Our target is a bacterial GIY-YIG domain-containing protein: MTRAWVYMLTNRPDGVLYTGMCNADLRRRIWEHREGGGSSFTHKYNCKRLVWFSGFVDVTAAAEQERRMKRWKRVWKVELIEQANPDWRDLYPDISG

We start from this antibody Fv: VH: QVQLVQSGAEVKKPGASVKVSCKASGYTFIFDSVNWMRQAPGQGLEWMGWIFINDGQTKYADKFQGRVTFTLDTSISTAYMELSRLRSDDTAVYYCARNRFPGNYFAYWGQGTLVTVSS VL: DVVMTQSPLSLPVTLGQPASISCRSSQSFLSSRGSTRLHWYLQKPGQSPQLLIYKVSNRASGVPDRFSGSGSGTDFTLKISRVEAEDVGVYYCMQLVRAPYTFGQGTKLEIK

Structure prediction before any mutation:
């Protein structure tokens, strides 16, 4: 069962990228970002579009992966997004009930 | 080095299902995906979909939506493709391949599994 | 769906001579990062496909430098500068840009 999430938000296709992690309801966490309450970075840059996410059983593994991804070259983050989401579609409806 | 070893050939009747396995040996990166292709006799390659290794998210080509299911057993490094309601035109060699991250290309392919569907 | 169209479909070549295979996509591949996920595979007789060229022009590990790829937009080309006997097989271009991911029809390279 999934216990944590790593995700990426953007303001527009090929825009500013925010990498985040949560160990709670992904839907609620993304909603917080979309309403401007998620972080100062995502509020400042209007990063409301969910473009990538992955679930983790191990919370520690998710935290480690988020730390690695924050240091990745932008091109790697973009390649990861475009592997499943080449048009940078907002994925929030896919996780919303 | 990564190797993908698939299960053996199968003969099925129309209406049955088939489940093909694809076992990886060697290093596997959690953000890779396993992709499934098929190749009918004398024909080209057709992509069927992928399964994301880290969390099992799937994408199916529309043509196979509703008939194909991809699963993982991470304890034995094995991916599965199950195709149901088989028809004679499902006769093909089925391949698994790993979409390698970073780079997004199929660097490693299984040896192929022939599935024959006949009355 | 993105349709990939190869030409020629049959390519008889004399040993030591050059070969060229064209691949055209029905949609232009745009990338803000400049990379296009257009790949080339060789399927030798009785074998699985093997990667030759990834992202238009990058040779896969172990692929000789007589193989090269080029192109952009909708038009892509694989070239072999001097064909050798081990180059026999079916060459496929593939786009990994938009699902469903699609292959060209294949180009069968044979030695005359």
């Amino acid at each position: 069962m999934t216990r944590a999430w790593v995700y990426m938000l953007t303001n527009r296709p090929d825009g500013v990228l925010y990498t985040g992690m949560c160990n709670a309801d992904l839907r609620r966490r993304i909603w917080e970002h979309r309403e401007g309450g998620g972080s100062s970075f995502t509020h400042k840059y209007n990063c409301k579009r969910l473009v990538w996410f992955s679930g983790f059983v191990d919370v520690t593994a998710a935290a480690e992966q988020e730390r690695r991804m924050k240091r990745w070259k932008r091109v790697w983050k973009v390649e990861l997004i475009e592997q499943a989401n080449p048009d940078w579609r907002d994925l929030y409806p896919d996780i919303s009930g | 080095q990564v190797q993908l070893v698939q299960s053996g050939a199968e003969v099925k009747k129309p209406g049955a299902s088939v489940k093909v396995s694809c076992k990886a040996s060697g290093y596997t990166f959690i953000f890779d995906s396993v992709n499934w292709m098929r190749q009918a006799p004398g024909q080209g390659l057709e992509w069927m979909g992928w399964i994301f290794i880290n969390d099992g998210q799937t994408k199916y080509a529309d043509k196979f939506q509703g008939r194909v299911t991809f699963t993982l057993d991470t304890s034995i490094s094995t991916a599965y493709m199950e195709l149901s309601r088989l028809r004679s035109d499902d006769t093909a060699v089925y391949y698994c391949a790993r979409n390698r991250f970073p780079g997004n290309y199929f660097a490693y392919w299984g040896q192929g599994t022939l599935v024959t569907v006949s009355s | 769906d993105v349709v990939m169209t190869q030409s020629p479909l049959s390519l008889p070549v004399t040993l030591g001579q050059p070969a060229s295979i064209s691949c055209r996509s029905s949609q232009s591949f745009l990338s803000s990062r400049g990379s296009t996920r257009l790949h080339w595979y060789l399927q030798k007789p009785g074998q699985s496909p093997q990667l030759l060229i990834y992202k238009v022009s990058n040779r896969a590990s172990g692929v000789p430098d007589r193989f090269s790829g080029s192109g952009s937009g909708t038009d892509f080309t694989l070239k072999i500068s001097r064909v050798e006997a081990e180059d026999v097989g079916v060459y496929y271009c593939m786009q990994l840009v938009r699902a469903p991911y699609t292959f060209g029809q294949g180009t069968k390279l044979e030695i005359k």

Numbering runs sequentially along each chain. Antibody residues carry VH or VL, and all others belong to the target.

The site spans strand, helix and loop. CDR-H2 lies along the strand from Trp52 to Phe56, VH Phe31 and VH Phe101 meet a hydrophobic surface around Trp72 and Leu80, and basic VL side chains face Glu79, Glu82 and Asp87. Every structure and outcome here is computed, reflecting predicted interface quality with no experiment behind it. We compare each mutant with the parent, meaning the best design so far.

We begin with VH S33T in CDR-H1 and VH A107Q in CDR-H3, and predicted affinity is higher. Threonine only grazes Gln83, as serine did, and VH position 107 has no lasting contact with the target before or after. The contacts don't explain the gain, but both swaps go into the parent.

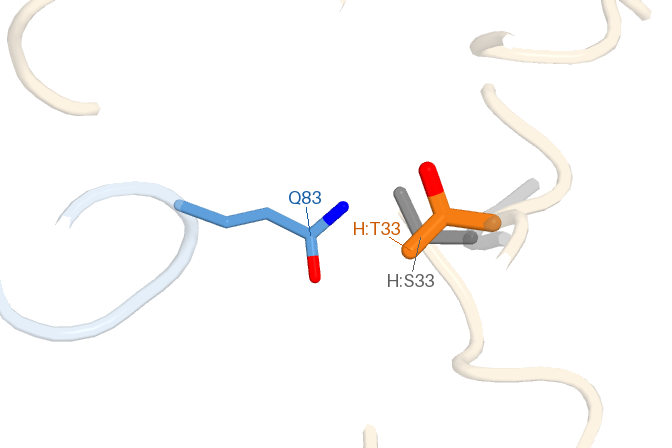
VH S33T beside Gln83, with the old side chain in gray, the new in orange and the target in blue. In every panel, a dashed line is a polar contact in that particular model; some don't hold up in repeat predictions, and the text doesn't count them.

Next, VH T33Q comes with VL R33I in CDR-L1, and this mutant underperforms in silico. The glutamine hydrogen-bonds to the Gln83 backbone, while VH Asn104 loses its own bond to Gln83. The isoleucine rests against Pro13, Asp14 and Trp88, giving up arginine's salt bridge to Asp14. The new contacts may not repay the polar ones lost.

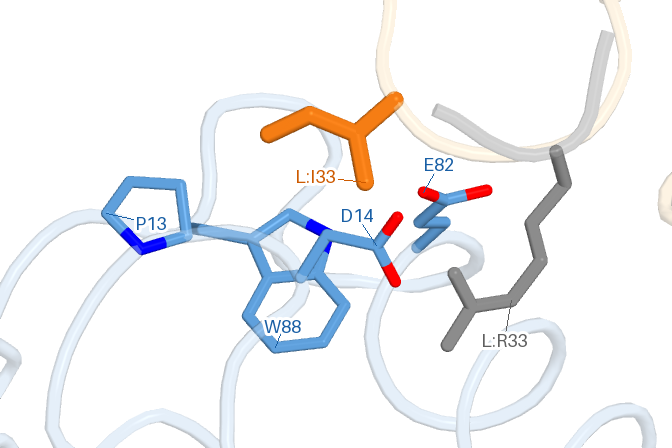
VL R33I near Pro13, Asp14, Glu82 and Trp88, with the old binder laid onto the new pose.

Now take VH N54Q in CDR-H2, with VH P102N and VH G103A in CDR-H3. Predicted affinity is far lower, and the antibody cannot be placed reliably. In the parent, VH Asn54 hydrogen-bonds to Ser54 and the Gly55 backbone, VH Pro102 leans on Trp76, and the VH Gly103 backbone bonds to Glu79. Disturbing both loops at once may be too much.

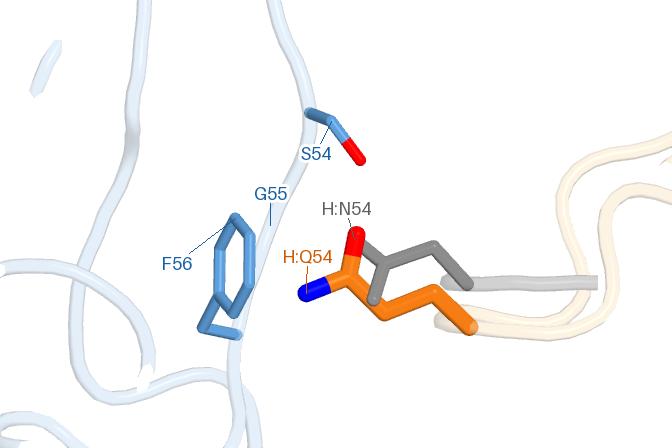
VH N54Q beside Ser54, Gly55 and Phe56, with the mutant laid onto the parent's pose.

Pairing VH T33D with VL Y101F in CDR-L3 gives lower predicted affinity. The aspartate gains a hydrogen bond to Gln83, but phenylalanine lacks the hydroxyl with which tyrosine held that residue's backbone. Once again a bond from VH position 33 arrives as another to Gln83 disappears, and it appears to be a poor exchange.

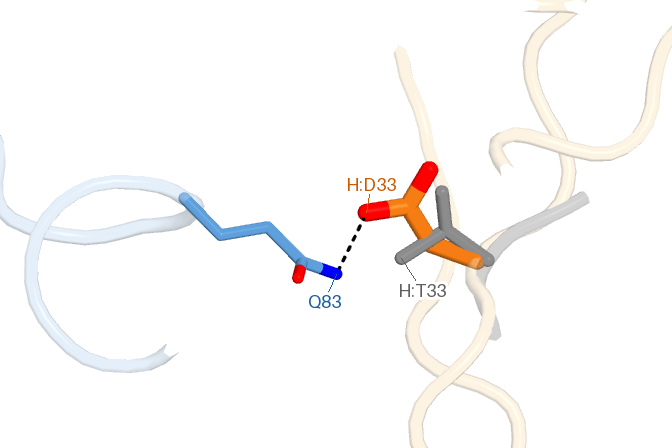
VH T33D next to Gln83.

With VH D55R in CDR-H2 and VH G103H, the mutant underperforms by a wide margin in silico. There is no trustworthy pose, so we reason from the parent, where VH Asp55 hydrogen-bonds to Ser54 and the Gly55 backbone. A long, positive arginine is unlikely to imitate that short hydrogen-bond acceptor, though the histidine could also contribute.

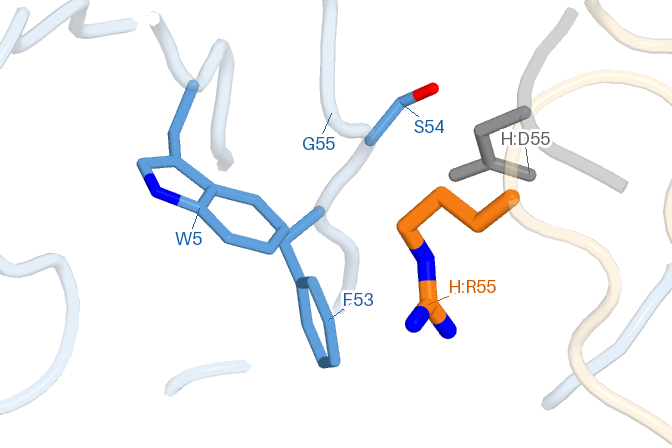
VH D55R with Trp5, Phe53, Ser54 and Gly55.

Suppose we touch every VH binding loop, with I30V, D55I and P102G. Predicted affinity falls sharply, again without a dependable pose. Valine shortens the side chain lying against Phe56, isoleucine has no polar group to offer the strand, and glycine removes the rigid ring beside Trp76. Any of these could matter, and we keep the parent.

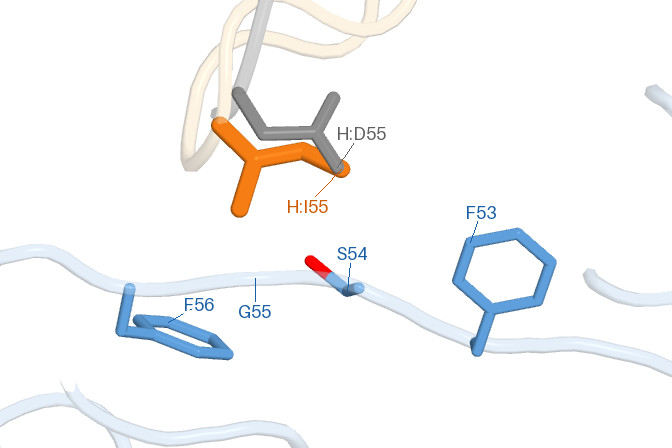
VH D55I alongside Phe53, Ser54, Gly55 and Phe56.

We turn to VL R33S in CDR-L1 and VL V97L in CDR-L3, which together outperform the parent in silico. The serine gives up the Asp14 salt bridge and hydrogen-bonds to Glu82 through both backbone and side chain. Leucine, longer than valine, settles onto Pro86. Nearby, VL Ser31 now bonds to Glu82 and touches Pro86, although VL Arg37 loses its Glu82 salt bridge. A closer fit of the VL loops is a plausible reason, and both swaps carry forward.

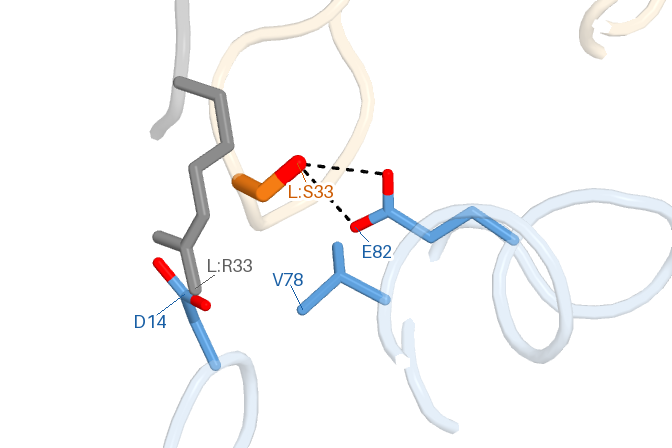
VL R33S near Asp14, Val78 and Glu82, with the old binder laid onto the new pose.

On this parent we try VH D55I with VH G103Q, and predicted affinity is much lower. The isoleucine merely brushes Gly55, and aspartate's hydrogen bonds to the strand are gone. The glutamine finds no stable partner, where glycine's backbone bonded to Glu79, and VH Trp50 comes away from Ala84. New bonds to Glu79 from VH Asn104 and VL Arg37 apparently cannot compensate.

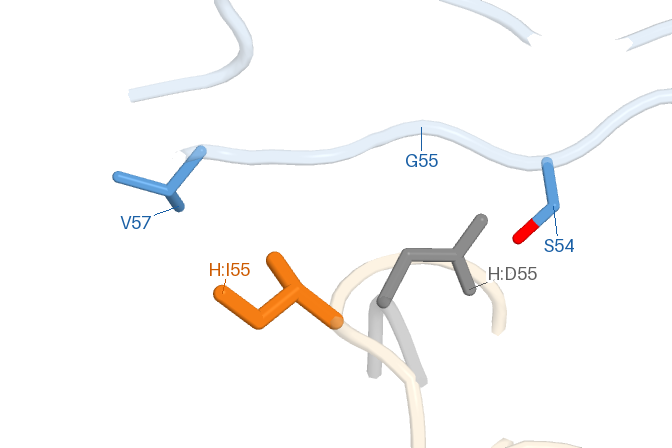
VH D55I facing Ser54, Gly55 and Val57.

VH D55A, together with VH N104G in CDR-H3, underperforms heavily in silico. No reliable pose emerges. Alanine lacks the carboxylate that held the strand, and glycine lacks the side chain that reached Gln83 and the Glu79 backbone. Presumably the grip loosens on strand and helix together.

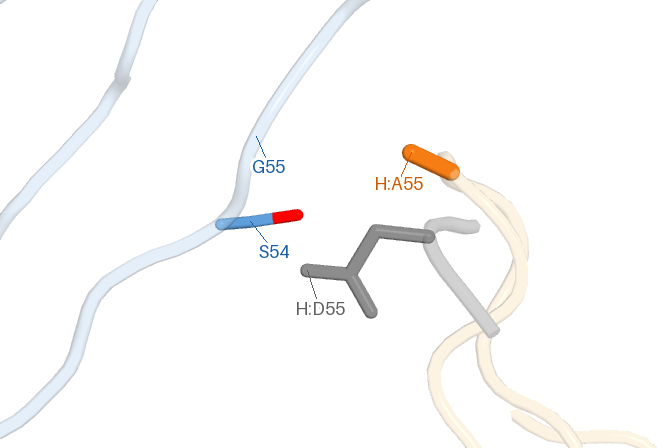
VH D55A beside Ser54 and Gly55.

Combine VH F101P in CDR-H3 with VL S35R in CDR-L1, and predicted affinity drops. The phenylalanine lay against Trp72, Trp76, Glu79 and Leu80, whereas proline reaches only Leu80 and Gln83. Nearby, VH Gly103 loses its bond to Glu79, and VH Asn104 its bond to Gln83. The arginine does form salt bridges with Asp14 and Glu82, but these seem not to cover the losses around the aromatic ring.

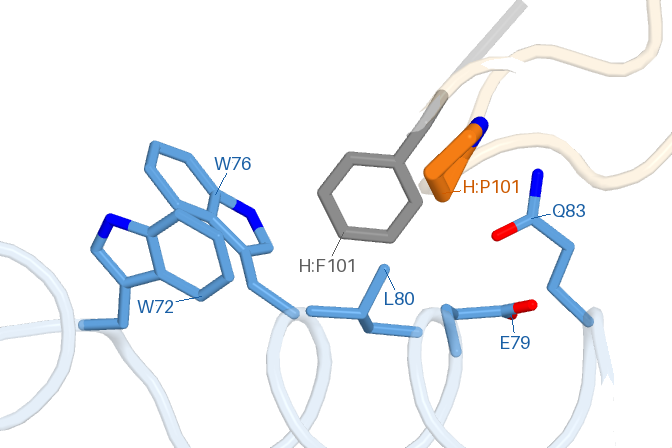
VH F101P among Trp72, Trp76, Glu79, Leu80 and Gln83.

The next mutant has VH F29S and VH V34S in CDR-H1, plus VL S32Y in CDR-L1. Its predicted affinity is higher. The tyrosine keeps the backbone-to-backbone bond with Pro86 and spreads across Pro13 and Trp88, at the price of serine's other hydrogen bonds. Aromatic rings sit well on proline and tryptophan, so this may be the gain. Neither new VH serine holds onto the target, but we cannot exclude an indirect effect. All three swaps join the parent.

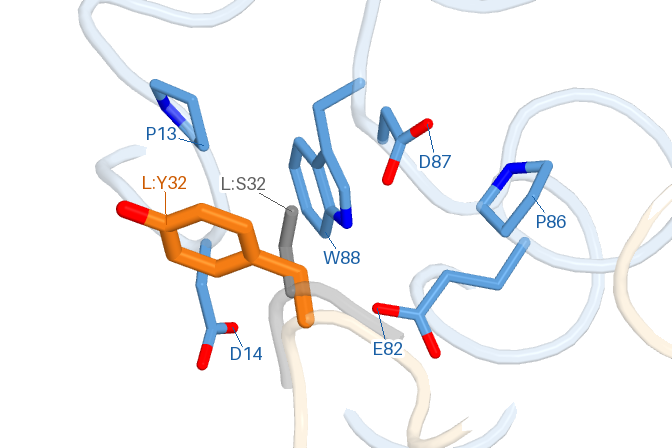
VL S32Y with Pro13, Asp14, Glu82, Pro86, Asp87 and Trp88.

Within CDR-H3, VH N99T, G103K and N104V leave predicted affinity about the same. The threonine skims Gln83 as asparagine did, the lysine loses glycine's bond to Glu79, and the valine replaces hydrogen bonds with packing against Glu79 and Gln83. Added packing elsewhere, including VH Phe52 on Trp52, may balance the losses. So VH Gly103 is replaceable, at least in this company. The parent stays.

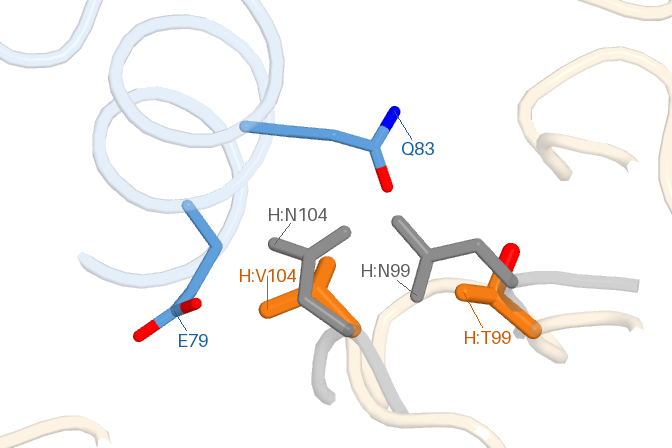
VH N104V and VH N99T beside Glu79 and Gln83.

Then comes VH N104T with VL Y32L, which underperforms in silico. Threonine touches Glu79 but makes none of asparagine's hydrogen bonds. Leucine contacts Asp87 and Trp88, giving up Pro13 and the backbone bond to Pro86. Since the previous mutant absorbed similar hydrogen-bond losses, the missing tyrosine ring is a reasonable suspect, though it isn't tested alone.

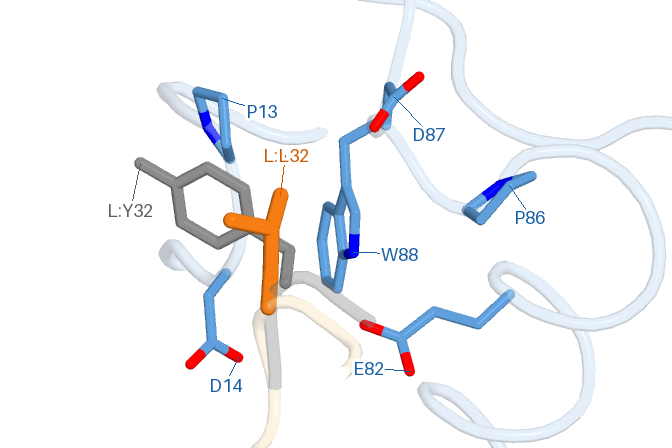
VL Y32L with Pro13, Asp14, Glu82, Pro86, Asp87 and Trp88.

For VH F31H in CDR-H1 with VL R37E in CDR-L1, predicted affinity is far lower, and the pose is uncertain. The parent's phenylalanine nestles among Trp52, Gln65, Trp72 and Leu80, a largely greasy pocket that probably suits polar histidine less well. The arginine donates hydrogen bonds to the backbone of Glu82 and Gln83. A glutamate side chain cannot do that, and it brings negative charge to an acidic surface.

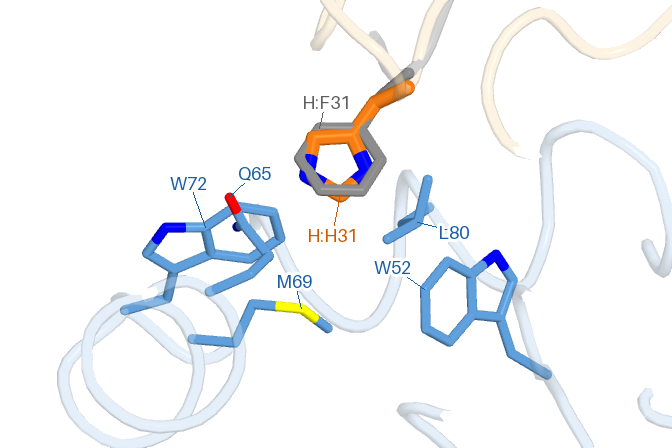
VH F31H among Trp52, Gln65, Met69, Trp72 and Leu80, with the mutant laid onto the parent's pose.

Now we change charges, with VL S31R and VL S33D in CDR-L1 and VL R98E in CDR-L3. In silico, this mutant greatly underperforms. The new arginine takes over the Asp87 salt bridge that VL position 98 surrenders, but drops serine's bond to Glu82. The aspartate sits close to Glu79 and Glu82, and VL Lys55 loses its salt bridge to Glu79. Repulsion between like charges is a likely part of the cost.

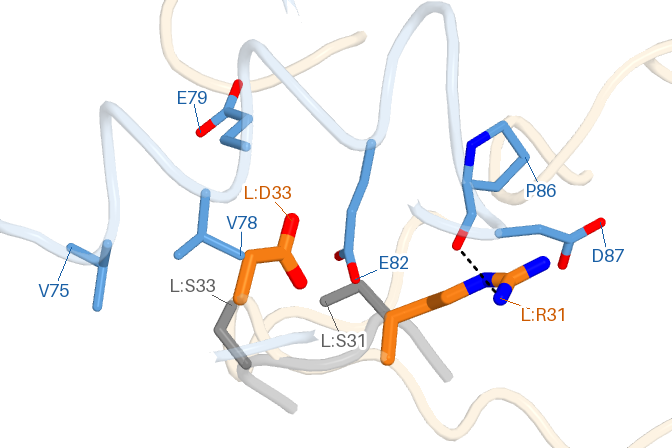
VL S33D and VL S31R near Val75, Val78, Glu79, Glu82, Pro86 and Asp87, with the old binder laid onto the new pose.

Back in CDR-H3, VH N99Y and VH P102Y give much lower predicted affinity. The first tyrosine presses against Gln83, and the second takes proline's place on Trp76. Meanwhile VH Asn104 loses its hold on Gln83 and the Glu79 backbone. The bulky rings may crowd the loop out of its fit against the helix.

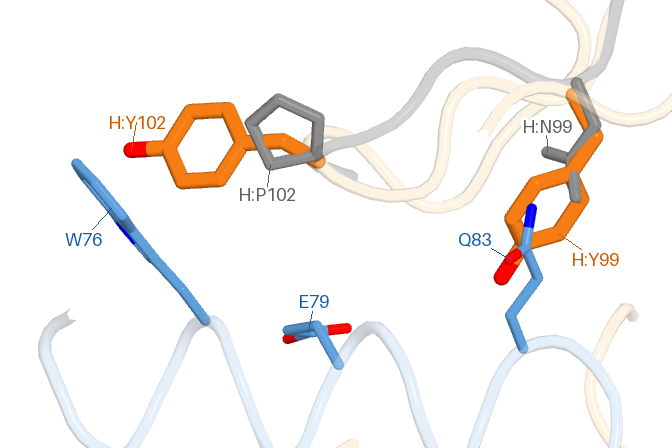
VH P102Y and VH N99Y with Trp76, Glu79 and Gln83.

The best design overall therefore carries VH F29S, S33T, V34S and A107Q, with VL S32Y, R33S and V97L. It far outperforms the starting antibody in silico, and its interface is predicted with confidence.

Here is its sequence: VH: QVQLVQSGAEVKKPGASVKVSCKASGYTSIFDTSNWMRQAPGQGLEWMGWIFINDGQTKYADKFQGRVTFTLDTSISTAYMELSRLRSDDTAVYYCARNRFPGNYFQYWGQGTLVTVSS VL: DVVMTQSPLSLPVTLGQPASISCRSSQSFLSYSGSTRLHWYLQKPGQSPQLLIYKVSNRASGVPDRFSGSGSGTDFTLKISRVEAEDVGVYYCMQLLRAPYTFGQGTKLEIK

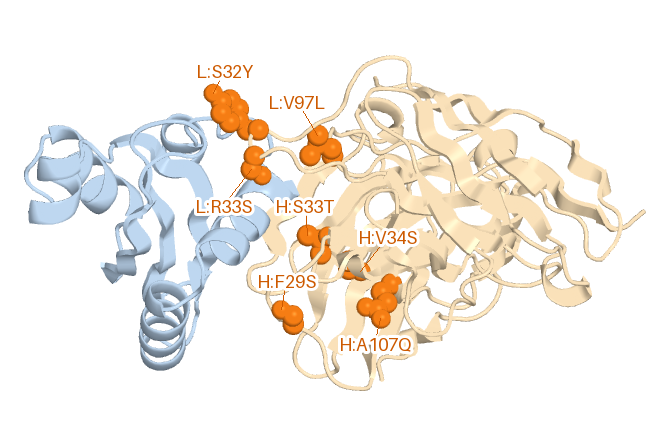
The whole final complex, with the target in pale blue, the antibody in pale orange and side chains that differ from the start as orange spheres.

So what does this target want? The swaps always came in groups, so our reading of any single position is an inference. On the hydrophobic surface around Trp72 and Leu80, the predictions favor aromatic rings at VH Phe31 and VH Phe101, with compact VH Pro102 against Trp76. Along the strand they favor short hydrogen-bonding side chains, VH Asn54 and especially VH Asp55: every mutant replacing either has far lower predicted affinity. VH Asn104, VL Arg37 and VL Tyr101 offer suitable hydrogen-bond donors for the helix backbone, although CDR-H3 can trade some bonds for packing.

On the VL side, the predictions favor small, neutral serines at positions 31 and 33 around Glu82, a tyrosine at 32 over Pro13 and Trp88, and a leucine at 97 on Pro86. Positive VL Lys55 and VL Arg98 complement Glu79 and Asp87. The predictions weigh against acidic residues facing that acidic patch, paired bulky rings at VH positions 99 and 102, and extra salt bridges that come at the expense of an aromatic anchor.